Interviewer: The target is a DUF2185 domain-containing protein from Comamonadaceae, with this sequence: MTWNFLQPRNLAVITTNRVVAGENEVLHVSHDEDDGGWQFLDGAAFAEADALVVGLGRMIDSDPTLAELADLPEGFVAKRRSKSDAWVRERRV

The starting binder is an antibody Fv: VH: QVQLQQSGAELVKPGASVKLSCKASGYTSVLPAINWVRQRPEQGLEWIGWIRLSNGETQYNEKFKGKATLTTDTSSSTAYMQLSRLTSEDSAVYFCARSGVNKVFSYWGQGTLVTVSA VL: DIVMTQSPATLSVTPGDRVSLSCRASQSVEQNLHWYQQKSHESPRLLIKYAFISASGIPSRFSGSGSGSDFTLSINSVEPEDVGVYYCQNTYSTPWTFGAGTKLELK

A model of the two together, with the target as the first chain:
């Protein structure tokens, strides 16, 4: 598989225990302008205690549909209703 | 926008302690950390350690263990660094810098000058 | 500790010059190398992260290259406003060490 992100596979990114456990799919992705960080979330509310730090490569390996977002600019979020739906991108307010 | 406001300059005597503050605001990251960096006169940058604002988790440069103690007030999003048993070698500008989990220092405070003088 | 060695210590330039600043790590840091600019009496500013990714708002004349233990910051046409000290930083393993800096000054 071709690596399309500018960031390396071992970039630390944020997700949640529910996503890692396979209980929920990634439905909300942000590329934050304040620190260039990435978040891969299911869109449901979560506590900071539920947050996990993983490598970017691990997220892409577990869900290759995330690779489409390699060009998501800083300051943007991408949302979808399900894993089979298209991403909708919007600037974070 | 992300802003880091540091406390004002300190003039202290050898042997004293000082507590510096860094108030963070305007960020969107879930797990922000405040890093502390020393810059002595006419010298480069030295990483002291970081503290996670949400839970107080820390990591120190071994060189600064026993000299620096990092704490946080989660309710005010403020990180603190106490420098103890000050000597003239501790005279420096101390910066705070914000990172997420990716360890890149995207935002820096304005610096706090500490002068240790007899 | 990973030692970051920057060269030259000082670089005197004329506006419009193409310049390169070197950073060498004492062991591989992979891509975990970042560049900062510090102008006189200011805080450092992030320029380049992960060896070659430009920070937000950084002019396109700045670029980074390298991986492993040898890294370069390039300025393809120096502007007078680029005067300052440039630091590289390892974030591969703690302590997150900085190089001693390269001072860029006008002739």
């Amino acid at each position: 598989m071709t690596w399309n992100f500018l960031q390396p596979r071992n970039l630390a990114v944020i997700t949640t225990n529910r996503v890692v456990a396979g209980e929920n799919e990634v439905l909300h992705v942000s590329h934050d302008e304040d620190d260039g960080g990435w978040q891969f979330l299911d869109g449901a509310a979560f506590a900071e205690a539920d947050a996990l730090v993983v490598g970017l490569g691990r997220m892409i390996d577990s869900d290759p549909t995330l690779a489409e977002l390699a060009d998501l600019p800083e300051g943007f979020v991408a949302k979808r209703r399900s894993k089979s739906d298209a991403w909708v991108r919007e600037r974070r307010v | 926008q992300v802003q880091l406001q540091q406390s004002g300059a300190e003039l202290v005597k050898p042997g004293a302690s000082v507590k510096l503050s860094c108030k963070a605001s305007g960020y969107t990251s879930v797990l922000p950390a405040i890093n502390w960096v020393r810059q002595r006169p006419e010298q480069g940058l030295e990483w002291i350690g970081w503290i996670r604002l949400s839970n107080g988790e820390t990591q120190y440069n071994e060189k600064f263990k026993g000299k620096a103690t990092l704490t946080t007030d989660t309710s005010s999003s403020t990180a603190y660094m106490q420098l103890s048993r000050l000597t003239s070698e501790d005279s420096a500008v101390y910066f705070c810098a914000r990172s997420g989990v990716n360890k890149v220092f995207s935002y820096w405070g304005q610096g706090t000058l500490v002068t240790v003088s007899a | 500790d990973i030692v970051m060695t920057q060269s030259p210590a000082t670089l005197s330039v004329t506006p419009g010059d193409r310049v390169s600043l070197s950073c060498r790590a004492s062991q591989s840091v992979e891509q975990n190398l970042h560049w900062y600019q510090q102008k006189s009496h200011e805080s450092p500013r992030l320029l380049i992260k992960y060896a070659f990714i430009s920070a937000s708002g950084i002019p396109s004349r700045f670029s980074g290259s390298g991986s492993g233990s040898d890294f370069t910051l390039s300025i393809n046409s120096v502007e007078p406003e680029d005067v300052g000290v440039y630091y590289c930083q390892n974030t591969y393993s703690t302590p997150w060490t900085f190089g001693a800096g390269t001072k860029l000054e006008l002739k």

Where do they meet?

Designer: Numbering runs sequentially along each chain, without an antibody scheme. The target presents an acidic stretch, D32, E33, D34 and D35, to heavy CDR-H1 and CDR-H3. Those loops also reach a nonpolar patch formed by the target's A12, V13, I14, F46 and V53, with its E48 nearby. The light chain meets target E74 and the target loop from L6 to L11. All the structures and effects we discuss are computational predictions, judged at the interface rather than measured.

Interviewer: Each step is compared with the incumbent, the best design so far. What does heavy N102I do in CDR-H3?

Designer: Predicted binding is reduced. The asparagine hydrogen-bonds to the backbone of target D35, whereas isoleucine lies against target L11 and G37. Heavy V30 also loses target F46, and light Q31 loses target P8. A polar side chain may suit this edge of the acidic stretch better, though the other losses could contribute.

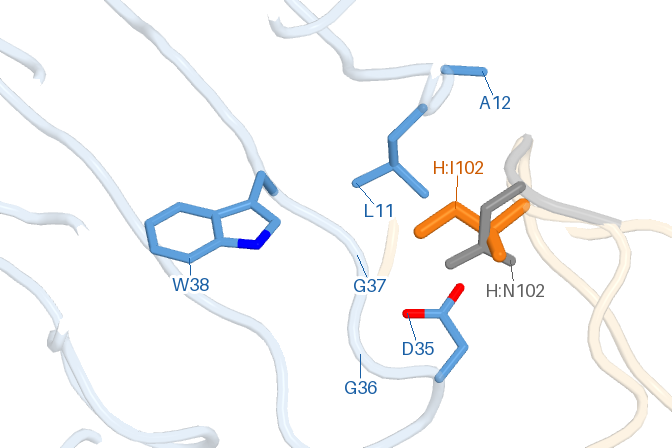
Heavy N102I, with the old side chain gray, the new one orange, and target residues including L11, D35 and G37 blue. Each close-up shows one of several predicted models, with close polar atoms joined by dashes; some don't hold up in repeat predictions, and the text doesn't count them.

Interviewer: And heavy S99L, in the same loop?

Designer: It reduces predicted binding. Serine only grazes target D35, and leucine finds no lasting partner. Heavy T28 and L31 gain contacts with target R92 and A51, respectively, but heavy G100 loses its backbone hydrogen bond to D35 and light Q31 leaves target P8. The extra bulk plausibly shifts the loop.

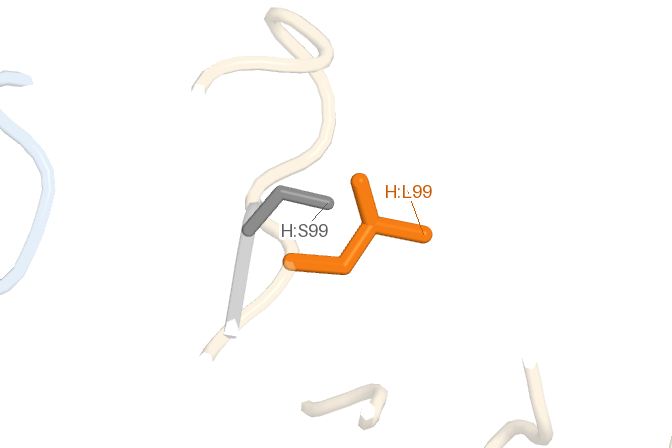
Heavy S99L, with no target residue close enough to be drawn.

Interviewer: What about heavy S29T, in CDR-H1?

Designer: Predicted binding is essentially unchanged, so serine stays. Threonine also carries a hydroxyl, and it keeps the backbone hydrogen bond to target D34 and the hydrogen bond to target D35. Heavy V30 loses touch with target F46 at no evident cost.

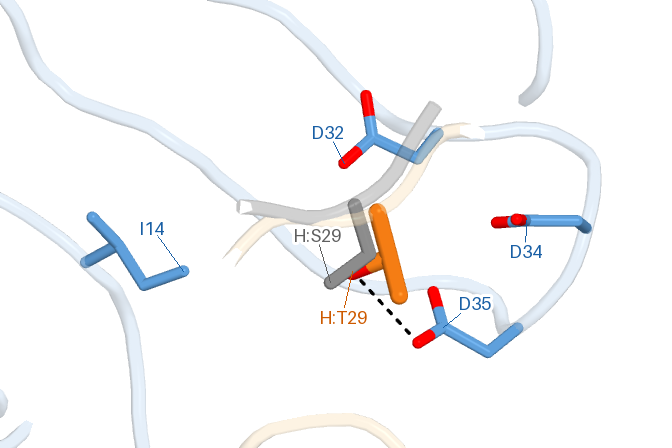
Heavy S29T beside target I14, D32, D34 and D35.

Interviewer: How does light F52M, in CDR-L2, fare?

Designer: It leaves predicted binding about the same and is not kept. The phenylalanine only brushes target L6 in this design, and the flexible, still hydrophobic methionine makes no consistent contact, so little changes at the interface.

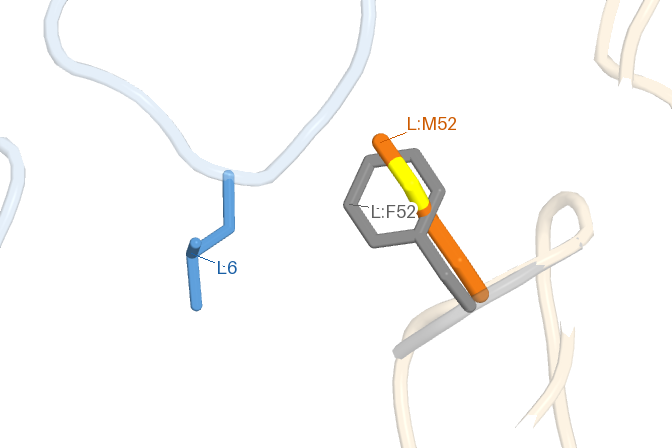
Light F52M beside target L6.

Interviewer: Back in CDR-H3, what happens with heavy V101F?

Designer: Predicted binding is greatly reduced. Valine nestles against target A12, V13, I14 and V53, all nonpolar strand residues. The phenylalanine variant cannot be placed reliably, so its contacts are unknown. My inference is that this patch fits a compact side chain and has no room for an aromatic ring.

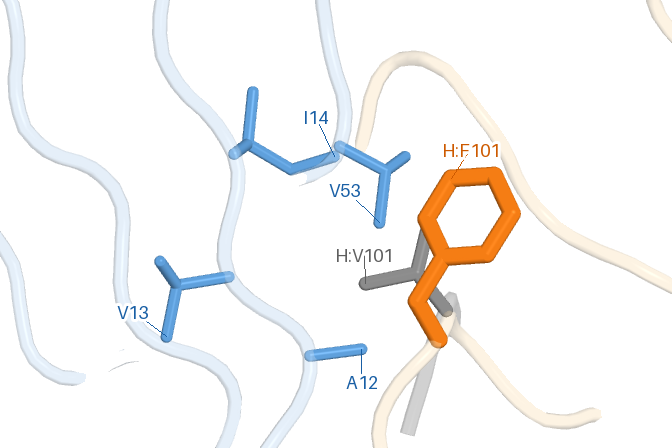
Heavy V101F with target A12, V13, I14 and V53.

Interviewer: The next mutation is heavy T28V, in CDR-H1.

Designer: Predicted binding is about unchanged. Without the hydroxyl, the side-chain hydrogen bond to target D34 goes, but the backbone one remains, and valine rests against target D32, D34 and R92. Heavy N102 also loses its bond to the target D35 backbone. The new packing may offset these losses, but the incumbent stands.

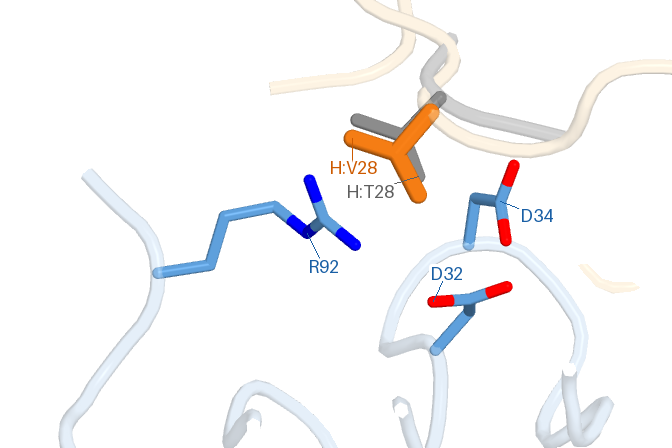
Heavy T28V with target D32, D34 and R92.

Interviewer: What comes of heavy R98M, at the base of CDR-H3?

Designer: That reduces predicted binding. Arginine lies against target D34 and forms salt bridges with D34 and D35, while neutral methionine holds no steady contact. Heavy N102 trades its D35 hydrogen bond for contact with target L11, and light Q31 loses target P8. A long side chain is apparently not enough here without the positive charge.

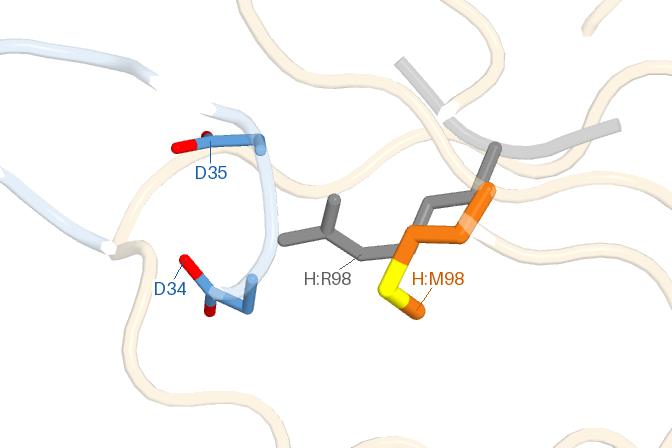
Heavy R98M beside target D34 and D35.

Interviewer: And heavy T28I, returning to CDR-H1?

Designer: There is no real change in predicted binding. Isoleucine keeps the backbone hydrogen bond to target D34 and touches both D34 and target R92. Heavy Y107 gains a hydrogen bond to the target E33 backbone, while heavy S106 loses target D35. With valine and isoleucine both tolerated, the threonine hydroxyl looks dispensable. The starting design is still the incumbent.

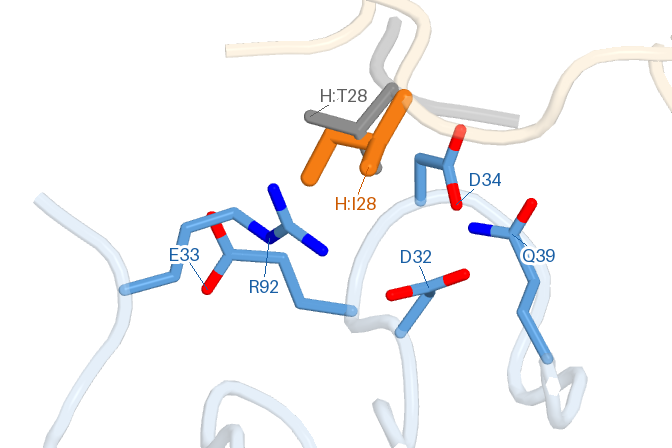
Heavy T28I among target D32, E33, D34, Q39 and R92.

Interviewer: What does heavy S29K do, one position along?

Designer: Predicted binding is improved, and this becomes the incumbent. Serine's hydrogen bonds to target D34 and D35 give way to salt bridges with D32, D34 and D35. Lysine's reach and positive charge seem well matched to these clustered carboxylates. Heavy L31 also gains a backbone hydrogen bond to target E48, and heavy V104 and light K49 come into contact with target D35.

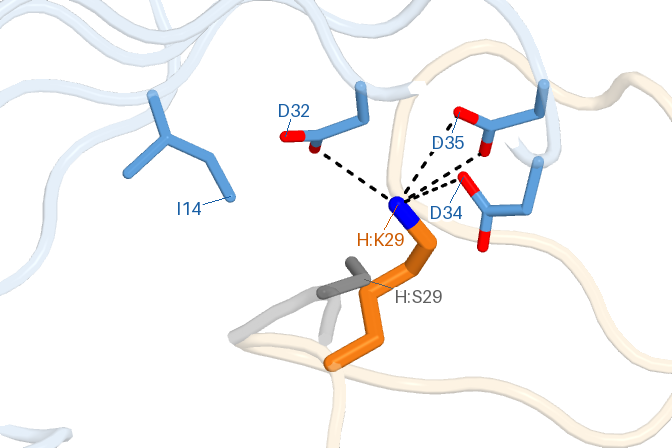
Heavy S29K beside target I14, D32, D34 and D35.

Interviewer: With that lysine carried forward, how does light Q31E in CDR-L1 fare?

Designer: Predicted binding is reduced. In the incumbent, glutamine hydrogen-bonds to the backbone of target L6 and sits against target P8. Glutamate merely skims P8. It is similar in shape, but its charged side chain cannot donate a hydrogen bond to a backbone carbonyl, which may account for the loss.

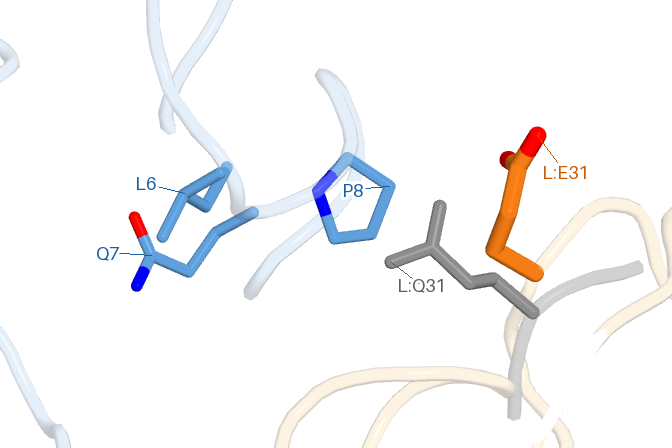
Light Q31E with target L6, Q7 and P8.

Interviewer: What about heavy S106D, in CDR-H3?

Designer: This step reduces predicted binding too. Serine touches target D35. Aspartate touches both D34 and D35, but in doing so puts its negative charge close to theirs. Repulsion probably outweighs the added contact.

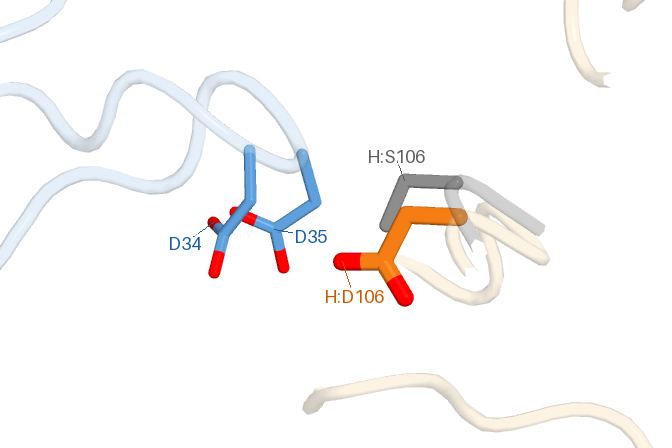
Heavy S106D beside target D34 and D35.

Interviewer: And heavy S54K, in CDR-H2?

Designer: Predicted binding stays about level, so the mutation is not kept. Serine's hydrogen bond to target E48 is replaced by packing and a salt bridge with the same residue, while heavy S106 loses target D35. A salt bridge need not beat an existing hydrogen bond, perhaps because the lysine must shed water and flexibility to form it.

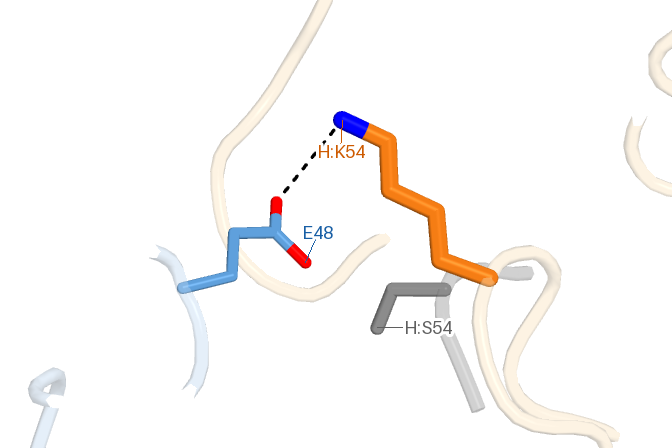
Heavy S54K beside target E48.

Interviewer: What happens with light F52S, in CDR-L2?

Designer: Predicted binding is reduced. In this incumbent the phenylalanine rests against target L6, and serine has no stable contact. Methionine also lacks one yet is tolerated in the starting design, so that contact alone does not explain both results. A large hydrophobic side chain may be what matters, or the ring may count for more in the present design.

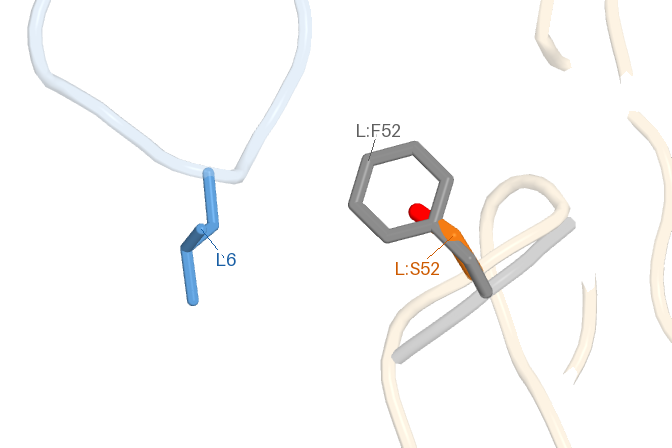
Light F52S beside target L6.

Interviewer: The next step is heavy V30I, in CDR-H1.

Designer: It improves predicted binding and joins heavy S29K in the incumbent. Valine and isoleucine both lie against target I14, so the contacts do not reveal why. The extra carbon may fill the space beside that nonpolar residue more snugly.

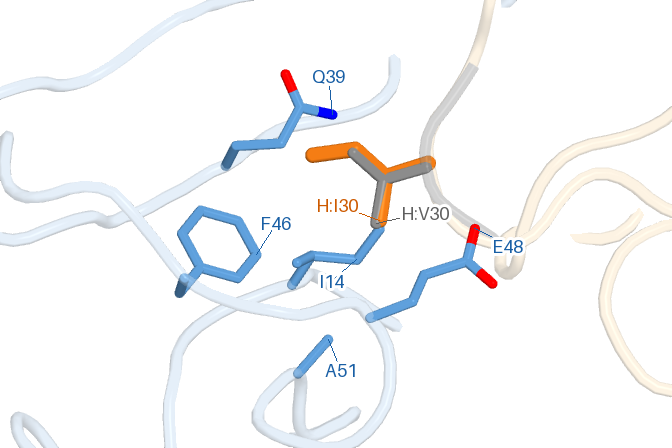
Heavy V30I among target I14, Q39, F46, E48 and A51.

Interviewer: And heavy L31F, next door?

Designer: Predicted binding is sharply reduced. Leucine contacts target E48 and makes a backbone hydrogen bond to it. Phenylalanine spreads over target E48, A51 and V53 but loses that bond. Heavy V101 also loses target V13, and heavy V104 and light K49 both lose target D35. The ring seems to win its own contacts by unsettling others.

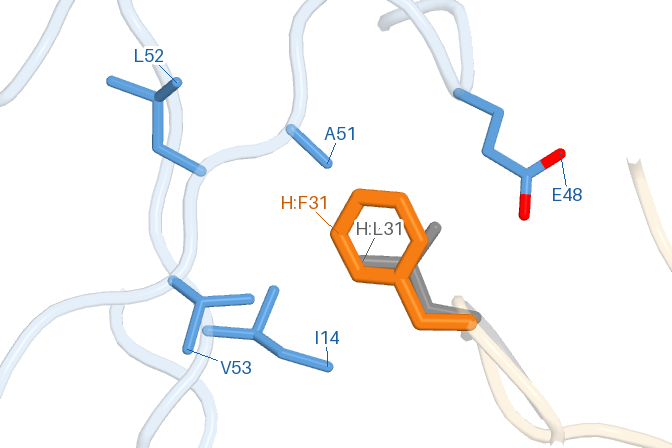
Heavy L31F among target I14, E48, A51, L52 and V53.

Interviewer: How does heavy S106Y fare, in CDR-H3?

Designer: Predicted binding is effectively unchanged, and the incumbent stays. Serine is now only in glancing contact with target D34 and D35. Tyrosine covers D34, D35 and G36 and hydrogen-bonds to the D35 backbone. Heavy K29 gains packing against D34 and D35 but loses its D34 salt bridge, heavy N102 swaps its D35 bond for contact with target L11, and heavy V101 loses target V13. Gains and losses appear to cancel. Since so large a residue is tolerated, the trouble with aspartate here is more likely charge than size.

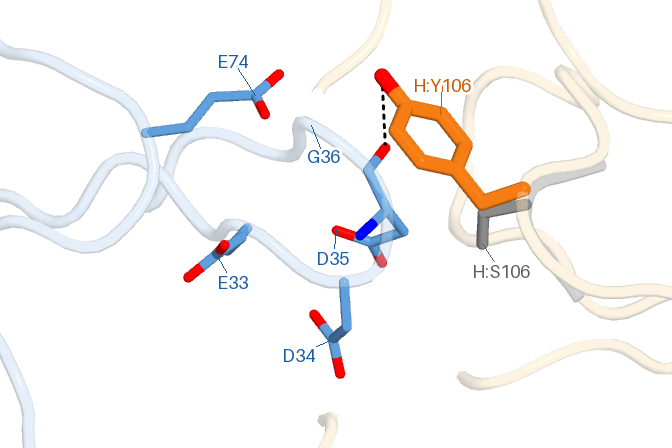
Heavy S106Y among target E33, D34, D35, G36 and E74.

Interviewer: What does heavy K29A do, in CDR-H1?

Designer: It greatly reduces predicted binding. The salt bridges to target D32, D34 and D35 vanish, leaving an alanine that scarcely reaches D34. Heavy V104 and light K49 also lose the D35 contacts that arrive with the lysine. This supports the idea that lysine both pairs with the acidic stretch and helps seat other binder residues against it.

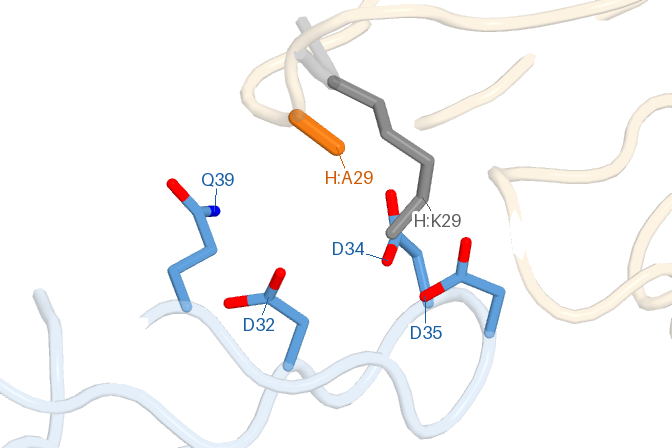
Heavy K29A with target D32, D34, D35 and Q39.

Interviewer: And light N32H, in CDR-L1?

Designer: Predicted binding is improved, and the mutation is kept. Asparagine makes only marginal contact with target N10, whereas histidine lies against it and forms a hydrogen bond. The larger, still polar ring plausibly closes a gap that asparagine leaves open.

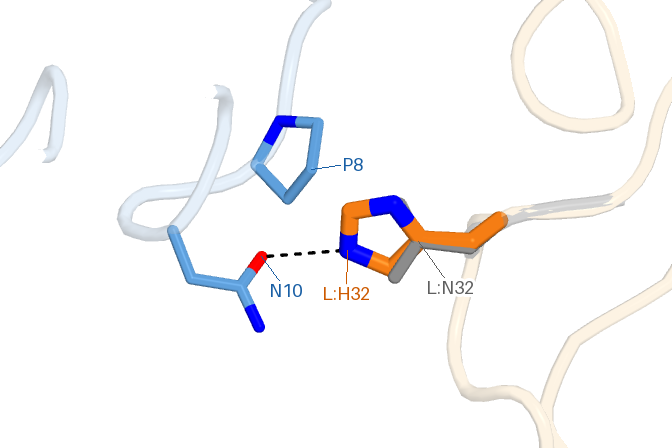
Light N32H beside target P8 and N10.

Interviewer: Which design comes out best overall?

Designer: The one carrying heavy S29K/V30I and light N32H. Its predicted binding is greatly improved over the start, and its interface is modelled with confidence. Its sequence is: VH: QVQLQQSGAELVKPGASVKLSCKASGYTKILPAINWVRQRPEQGLEWIGWIRLSNGETQYNEKFKGKATLTTDTSSSTAYMQLSRLTSEDSAVYFCARSGVNKVFSYWGQGTLVTVSA VL: DIVMTQSPATLSVTPGDRVSLSCRASQSVEQHLHWYQQKSHESPRLLIKYAFISASGIPSRFSGSGSGSDFTLSINSVEPEDVGVYYCQNTYSTPWTFGAGTKLELK

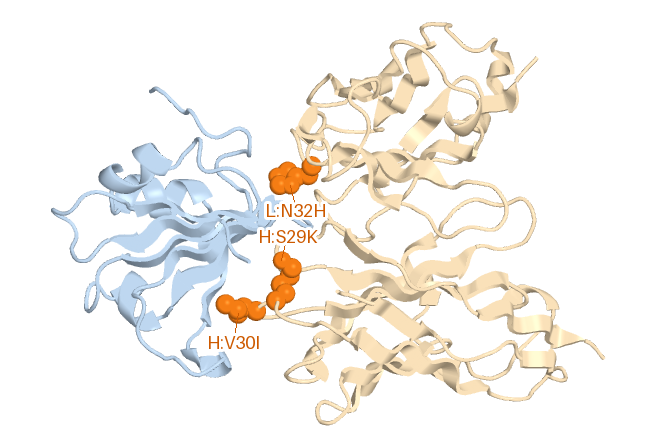
The whole final complex, with the target pale blue, the binder pale orange, and the side chains of heavy S29K/V30I and light N32H as orange spheres.

Interviewer: So what does this target want from a binder?

Designer: The predictions favor positive charge facing target D32, D34 and D35, supplied by lysine at heavy 29 and arginine at heavy 98, with a polar asparagine at heavy 102 beside the D35 backbone. On the nonpolar patch around target I14, they favor branched aliphatic side chains: valine at heavy 101 and isoleucine at heavy 30, with leucine at heavy 31 alongside. Along the target loop from L6 to L11, they favor hydrogen-bonding glutamine at light 31 and histidine at light 32, plus a large hydrophobic residue at light 52. Light Y50 and I53 also line that loop, though no mutation tests them.

Heavy 28 accepts valine or isoleucine, heavy 54 lysine and heavy 106 tyrosine, all without predicted gain. The predictions argue against removing the positive charge at heavy 29 or 98, putting an acid at heavy 106 or light 31, shrinking light 52 to serine, or placing a bulky aliphatic residue at heavy 99 or 102. They weigh heavily against phenylalanine at heavy 31 or 101, where a close fit seems to matter more than added hydrophobic surface.